Biochemist: The target is the Obg domain of the GTPase Obg from Cytophaga hutchinsonii: SNFIDYVKVCCRSGKGGAGAVHFRKEKHTPLGGPDGGNGGRGGHIILRGNVQLWTLLHLKYTKHIMAEDGERGGTNRASGAQGKDQIVEVPLGTIARDPETGEKIAEITEDGQEIILIPAGRGGLGNEQFKTSTNQAPHYAQPGEPGIEAWVILELKVL

The starting nanobody, numbered sequentially along its chain, is: QVQLVEYGGGSVQAGGYLRLSCVASGSISSFVSMGWYRQAPGKERELVASIYERGFKVYADSVKGRFTISRDNAKNTVYLQMNSLKPEDTAVYYCAASLDYYYPDQYWGQGTQVTVSS

Co-folded model of the target and the binder:
Amino acid sequence: SNFIDYVKVCCRSGKGGAGAVHFRKEKHTPLGGPDGGNGGRGGHIILRGNVQLWTLLHLKYTKHIMAEDGERGGTNRASGAQGKDQIVEVPLGTIARDPETGEKIAEITEDGQEIILIPAGRGGLGNEQFKTSTNQAPHYAQPGEPGIEAWVILELKVL
Amino acid sequence: QVQLVEYGGGSVQAGGYLRLSCVASGSISSFVSMGWYRQAPGKERELVASIYERGFKVYADSVKGRFTISRDNAKNTVYLQMNSLKPEDTAVYYCAASLDYYYPDQYWGQGTQVTVSS
């Protein structure tokens, strides 16, 4: 009962933060140039091999593994904070599978090996990034990309 | 130098379908993701769909159930099957590709026009 070789978990990577729409305050114009910063990327779901783990017991009661969303871009070209990655440590020999197809998604074979299991959404570009010679004051920014939610089987390789 | 070339744009009646393809060329051997963005006049460029190297797919809410993204890794080609087209799908569609998961920078195609008439 202390040896767990199979778990099914729902993983959700973080959404990217939206880019900002903002303009610099200037003395002699009501609207300065664009300075909206980019949103931060969301957090990834990352598998990491750990030679000191022998079982998936630490995940026995885990149903959901969620990484943080990235933050919205700021003023003065400030980037939004990156969402925190969620590191899931597993024994060497762990295989991740798609529960619907049975296909192998990833395999951990070495101590300290990291694999992005579920990638995060990208941060969106701020309005400063859309400035062109013909559009000196863009009033739009790019939204962040959504994260991904997927069920994953983690299982220990028997051989 | 990486180049992306879009094919399959055109005009179609509402309710119709189109299939876009994007072929990558140059010396690049793989991307971590490829996808489609679109931009209508006066609007921001928005994500339509992305496909990741492990097969994960992401769709904008406005196209879920109507559009399908797929990827042929051997040909470095991404497809967008667009069914049940609506006039609001009218836009320039851009292919994009990324080499890593950490930087927002992407390679972009020149775009292909999709026009859906009512």

Structural biologist: Every structure and outcome here reflects a computed view of the interface, with nothing measured in a lab.

Biochemist: What does the first step, F56->W in the nanobody's CDR2, do?

Structural biologist: The predicted effect is strongly positive. F56 rests against the target's I118, P119 and I148. Tryptophan keeps these, reaches I105 and A150, and hydrogen bonds to the backbone of L117. Its larger ring probably covers this hydrophobic patch better, while offering a donor that phenylalanine lacks. This becomes the baseline.

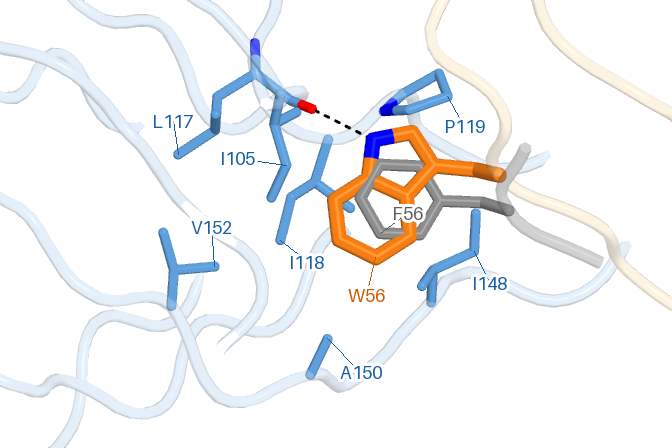
F56->W beside target I105, L117, I118, P119, I148 and A150, with the old side chain gray, the new one orange and target residues blue. Throughout, dashed lines are the polar contacts of just the one model drawn; the text counts only contacts that most of the models share.

Biochemist: What about Y52->A/W56->F, both in CDR2?

Structural biologist: That is expected to be a much weaker binder. Alanine keeps tyrosine's contact with target P119 but loses I148, while phenylalanine gives up P119 and the L117 hydrogen bond, though it reaches V152. Undoing the tryptophan probably costs something, so alanine's share is unclear.

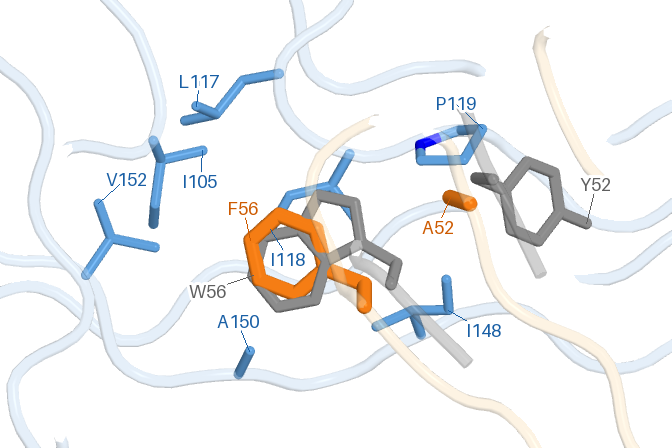
Y52->A/W56->F near target L117, P119, I148 and V152.

Biochemist: And R54->P in CDR2 with Y102->F in CDR3?

Structural biologist: The pair is expected to hurt badly. R54 hydrogen bonds to the target backbone at I105 and I116, whereas proline has no donor and merely rests on I105. Position 102 goes from grazing target R41 to lying against H44, I46 and I116. The lost bonds may outweigh that packing, but the changes aren't separated.

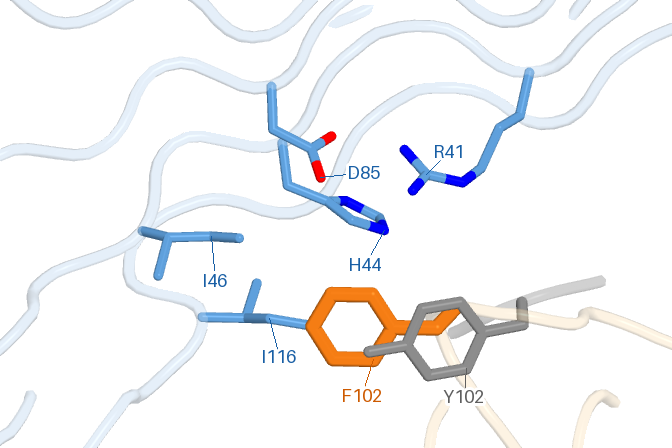
Y102->F with target R41, H44, I46 and I116.

Biochemist: How does Y102->D/Y103->V fare in CDR3?

Structural biologist: Its predicted effect is negative. Aspartate turns a glancing contact with target R41 into a salt bridge and hydrogen bonds to H44, while valine, like tyrosine, only brushes R122. Elsewhere, the nanobody's S98 loses its bond to R122 and Y101 its backbone bond to H44, so the new pairings may come at their neighbours' expense.

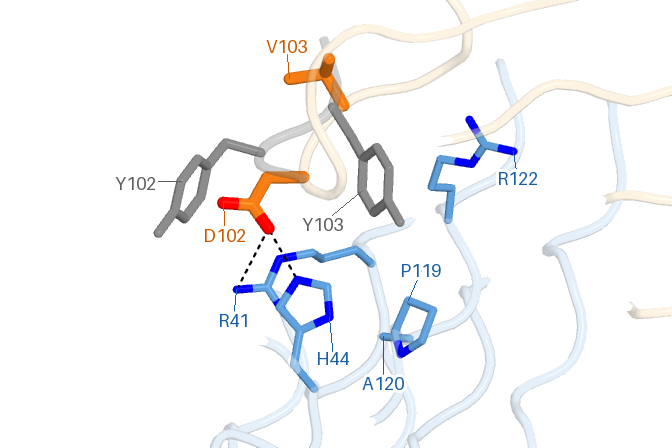
Y102->D/Y103->V near target R41, H44 and R122.

Biochemist: Suppose the only change is Y103->P.

Structural biologist: We expect a weaker binder. Tyrosine hardly meets target R122, whereas proline sits against N38, R122, G123 and L125. However, the nanobody's Y101 loses its backbone bond to H44, and Y37 its packing on E145. Proline may bend the loop unfavorably despite touching more of the target.

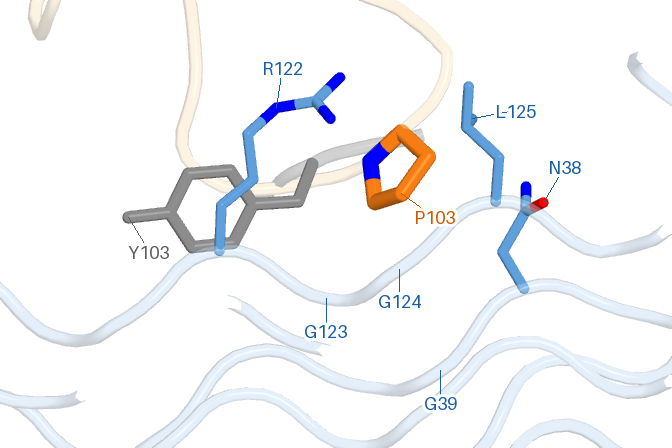
Y103->P by target N38, R122, G123 and L125, with the old binder laid onto the new pose.

Biochemist: What happens with S98->H/Q106->L, toward the two ends of CDR3?

Structural biologist: Together they are expected to help. Serine's hydrogen bond to target R122 gives way to histidine packing, and leucine replaces glutamine against the same arginine. The nanobody's P104 also settles onto target L125. Arginine has a long hydrocarbon stem and a flat head, which may suit being flanked this way. Both changes join W56 in the baseline.

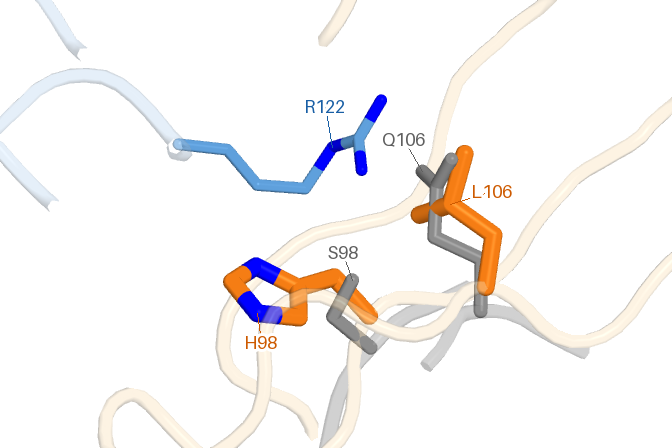
S98->H/Q106->L around target R122, with the old binder laid onto the new pose.

Biochemist: And if L106->Q restores the glutamine, leaving H98?

Structural biologist: The predicted effect is negative. Leucine's packing on target R122 disappears, and glutamine finds no lasting partner. The nanobody's P104 also loses L125 and its backbone bond to R122, although S33 and H98 gain bonds to that arginine. So leucine matters alongside H98, perhaps by holding the loop in place.

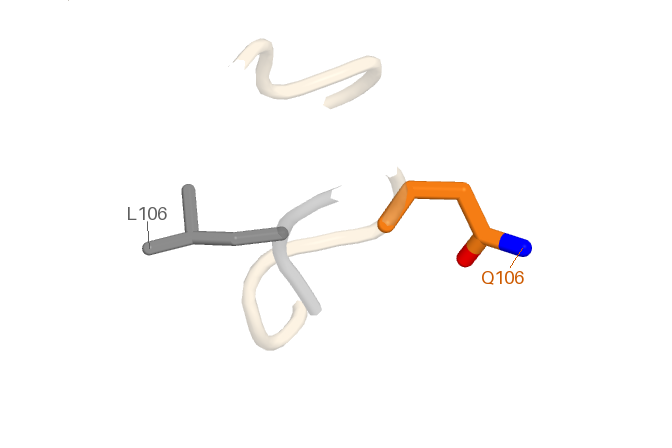
L106->Q, with the old binder laid onto the new pose and no target residue near enough to draw.

Biochemist: Next, Y101->F/P104->R in CDR3?

Structural biologist: This is expected to be a far weaker binder. Phenylalanine retains tyrosine's contacts with target H44, I116 and P119. Arginine abandons proline's seat on N38 and L125, packing against R122, G124 and E145 and bonding with G123, Q142 and P143. The pose moves, and the nanobody's Y37 and L47 lose contacts with E145. That disruption may be the cost, though neither change is isolated.

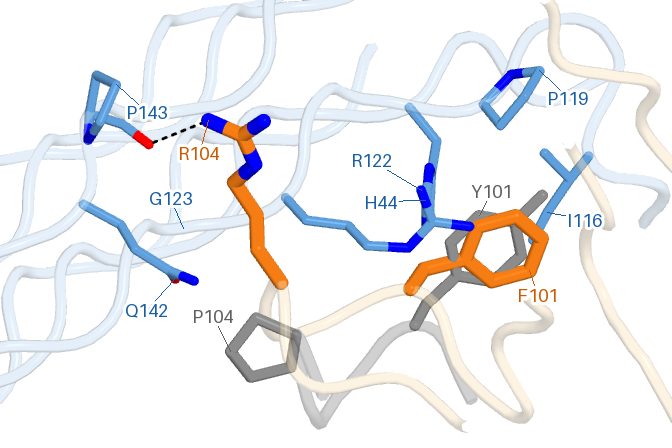
Y101->F/P104->R among target H44, I116, P119, R122, G123, Q142 and P143, with the old binder laid onto the new pose.

Biochemist: What does Y52->K do in CDR2?

Structural biologist: It is expected to hurt. Lysine keeps tyrosine's packing on target P119 and I148 and adds a salt bridge to E145. But framework Y37 loses its hydrogen bond to E145, and framework L47 its packing there. The bridge may displace existing interactions.

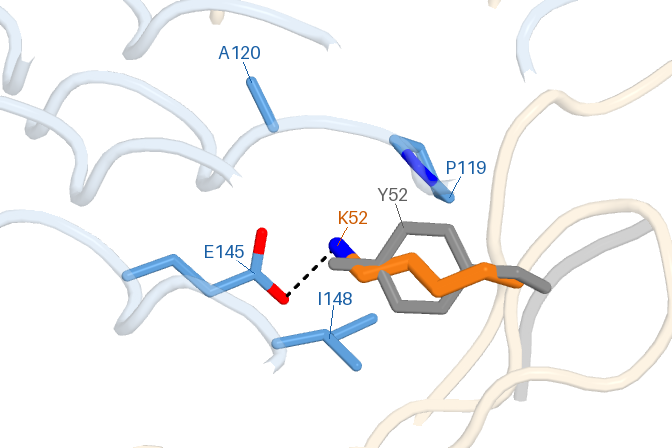
Y52->K beside target P119, E145 and I148.

Biochemist: How about D105->G/L106->Y in CDR3?

Structural biologist: The predicted effect is strongly negative. Aspartate only skims target L125 and Q129, and glycine makes no stable contact. Tyrosine packs on R122, as leucine does, and adds a hydrogen bond, yet the nanobody's P104 leaves L125. Glycine's flexibility or tyrosine's bulk could unsettle the loop.

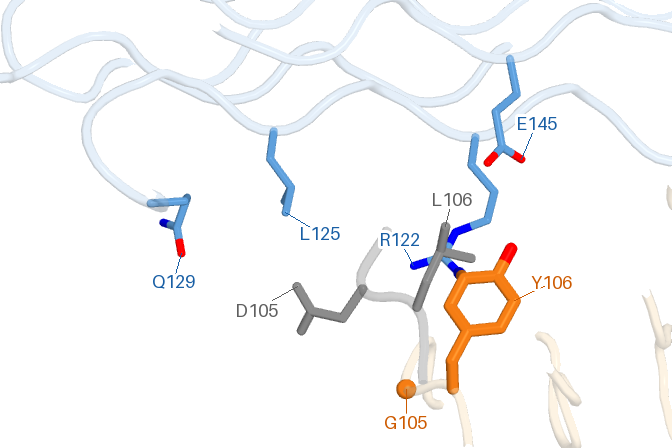
D105->G/L106->Y near target R122, L125 and Q129.

Biochemist: And W56->Y/L106->N, one in each of those loops?

Structural biologist: We expect a much weaker binder. Tyrosine preserves the bond to target L117 and most of tryptophan's packing, but misses I105. Asparagine loses leucine's hold on R122, and the nanobody's P104 lets go of R122 and L125. That resembles the glutamine result, so tyrosine's own effect is uncertain.

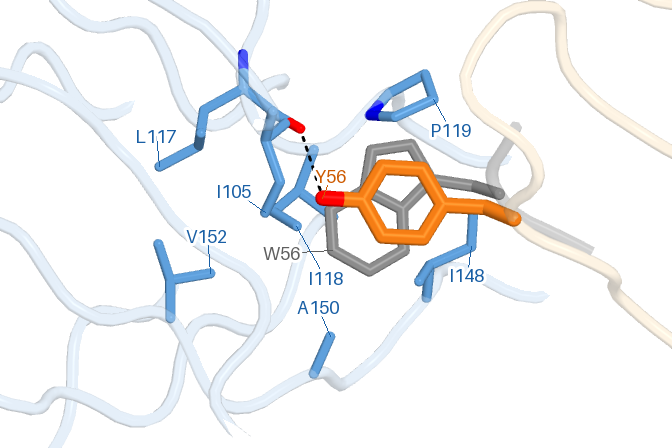
W56->Y with target I105, L117, I118, P119, I148 and A150.

Biochemist: What about D105->N alone?

Structural biologist: The predicted effect is essentially neutral. Both side chains just graze target L125 and Q129, suggesting that the charge matters little here. The baseline keeps aspartate.

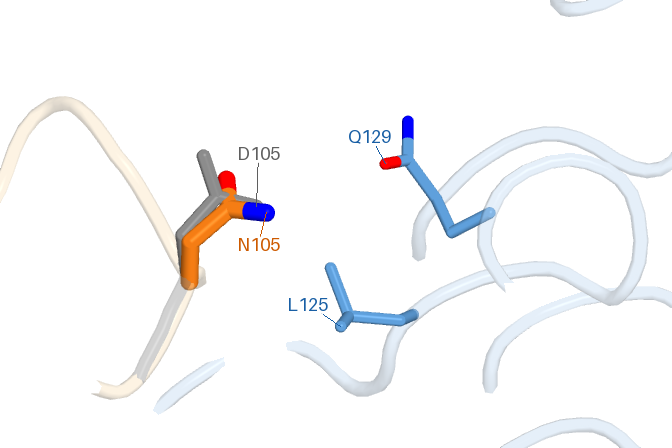
D105->N next to target L125 and Q129.

Biochemist: Then its neighbour, P104->Q?

Structural biologist: That is expected to hurt. Glutamine keeps the backbone bond to target R122 but trades proline's contacts with N38 and L125 for R41, and the nanobody's H98 comes off R122. Proline's compact, rigid ring probably helps shape this stretch.

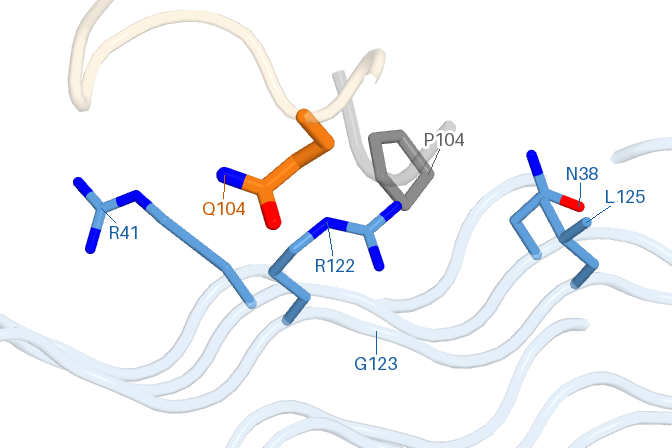
P104->Q among target N38, R41, R122 and L125.

Biochemist: Back in CDR2, what comes of R54->W?

Structural biologist: A weaker binder is predicted. Tryptophan still bonds to the target backbone at I116, but only packs on I105, losing arginine's bond there and its contact with I115. Arginine's several donors seem better suited to these backbone carbonyls.

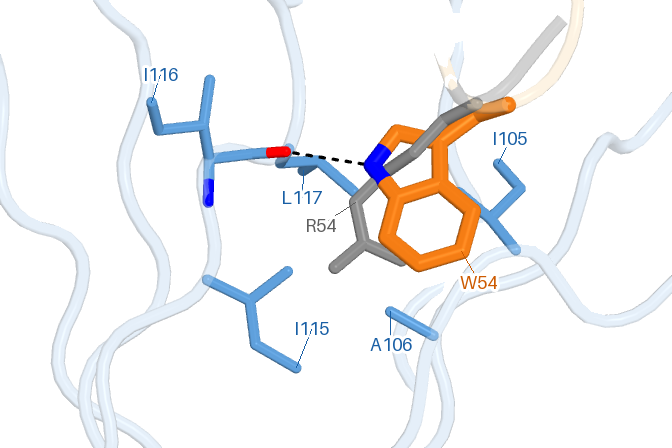
R54->W beside target I105, I115 and I116.

Biochemist: How does Y52->Q/P104->I turn out?

Structural biologist: It is expected to hurt considerably. Glutamine keeps target P119 but loses I148, and isoleucine holds none of proline's contacts with N38, R122 and L125. The nanobody's W56, H98 and Y101 also lose packing, so the damage appears to span both loops, with neither change singled out.

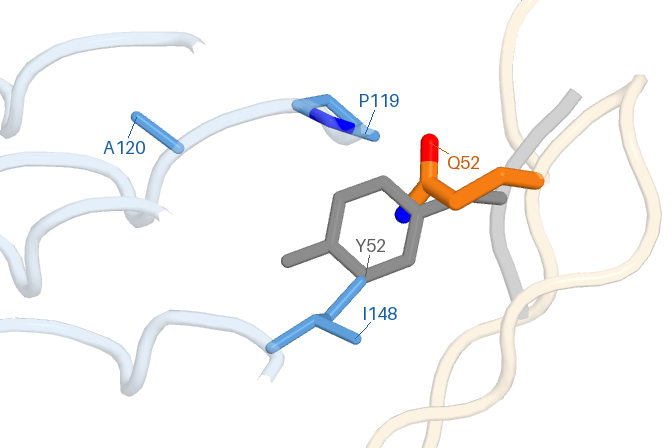
Y52->Q near target P119, A120 and I148.

Biochemist: And Y52->R by itself?

Structural biologist: Predicted binding is about unchanged. Arginine retains the packing on target P119 and I148, forms a salt bridge with E145 and bonds to the P146 backbone. Unlike lysine, it spares the framework contacts with E145, which may explain the difference. The added bonds bring no clear gain, so tyrosine stays.

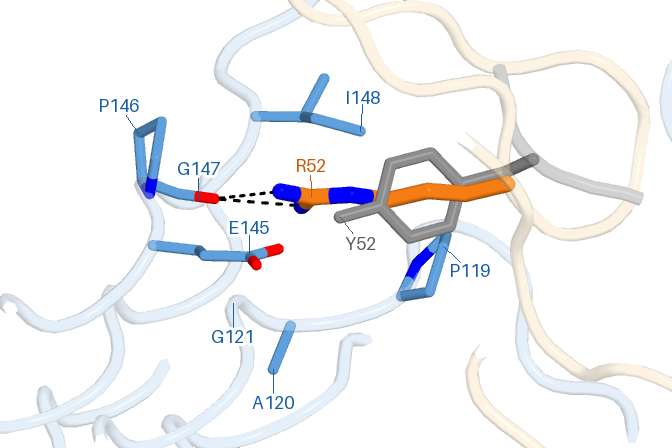
Y52->R with target P119, E145, P146 and I148.

Biochemist: What follows from Y101->V/L106->N in CDR3?

Structural biologist: The predicted effect is large and negative. Valine keeps target H44 and I116 but falls short of P119, which tyrosine reaches. Asparagine scarcely meets R122, where leucine packs, and the nanobody's P104 again loses L125. Both smaller surfaces could contribute.

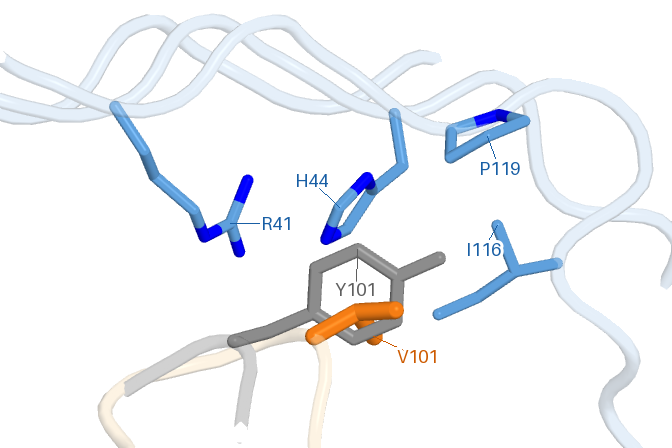
Y101->V near target H44, I116 and P119.

Biochemist: And Y52->D/Y101->H?

Structural biologist: That is expected to be a far weaker binder. Both tyrosines lie against target P119, with Y52 also on I148 and Y101 on H44 and I116. The variant has no reliable predicted placement, so its contacts can't explain the result. Aspartate might be repelled by target E145, but that is conjecture.

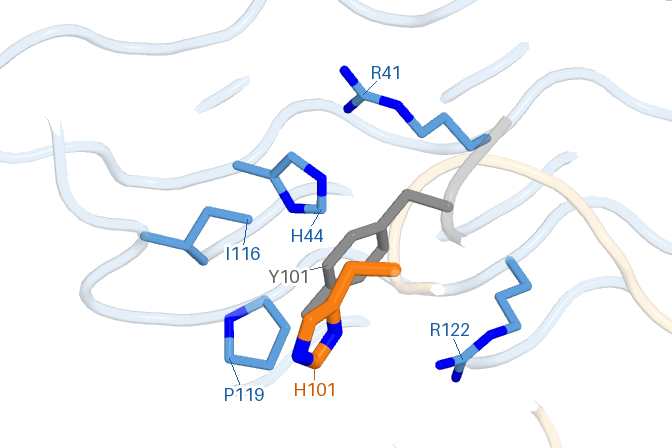
Y101->H with target H44, I116 and P119.

Biochemist: Which design comes out best overall?

Structural biologist: The one carrying F56->W/S98->H/Q106->L, which has a confidently modelled interface and is expected to be a much stronger binder than the start.

Its sequence is: QVQLVEYGGGSVQAGGYLRLSCVASGSISSFVSMGWYRQAPGKERELVASIYERGWKVYADSVKGRFTISRDNAKNTVYLQMNSLKPEDTAVYYCAAHLDYYYPDLYWGQGTQVTVSS

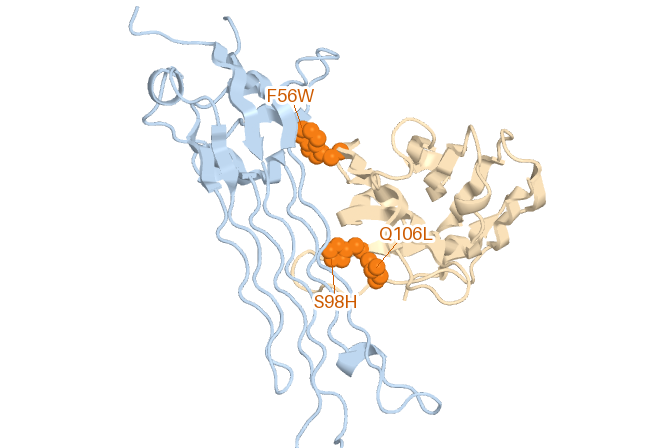
The whole final complex, with the target pale blue, the nanobody pale orange and side chains that differ from the start as orange spheres.

Biochemist: So what does this target want from a binder?

Structural biologist: The predictions favor tryptophan at nanobody position 56, covering the target's hydrophobic patch of I105, I118, P119, I148 and A150 while bonding to the L117 backbone. Beside it, they favor arginine at 54 for backbone hydrogen bonds, and tyrosine or arginine at 52 against P119 and I148, leaving framework Y37 and L47 on target E145.

In CDR3, they favor leucine at 106 against target R122, and proline at 104 against N38 and L125. H98 also packs on R122, and Y101 spans H44, I116 and P119, though neither is assessed alone. Position 105 accepts aspartate or asparagine.

They disfavor polar amides at 104 and 106, proline at 103, lysine at 52 and tryptophan at 54. Above all, they argue against gaining a salt bridge or hydrogen bond at the cost of existing packing.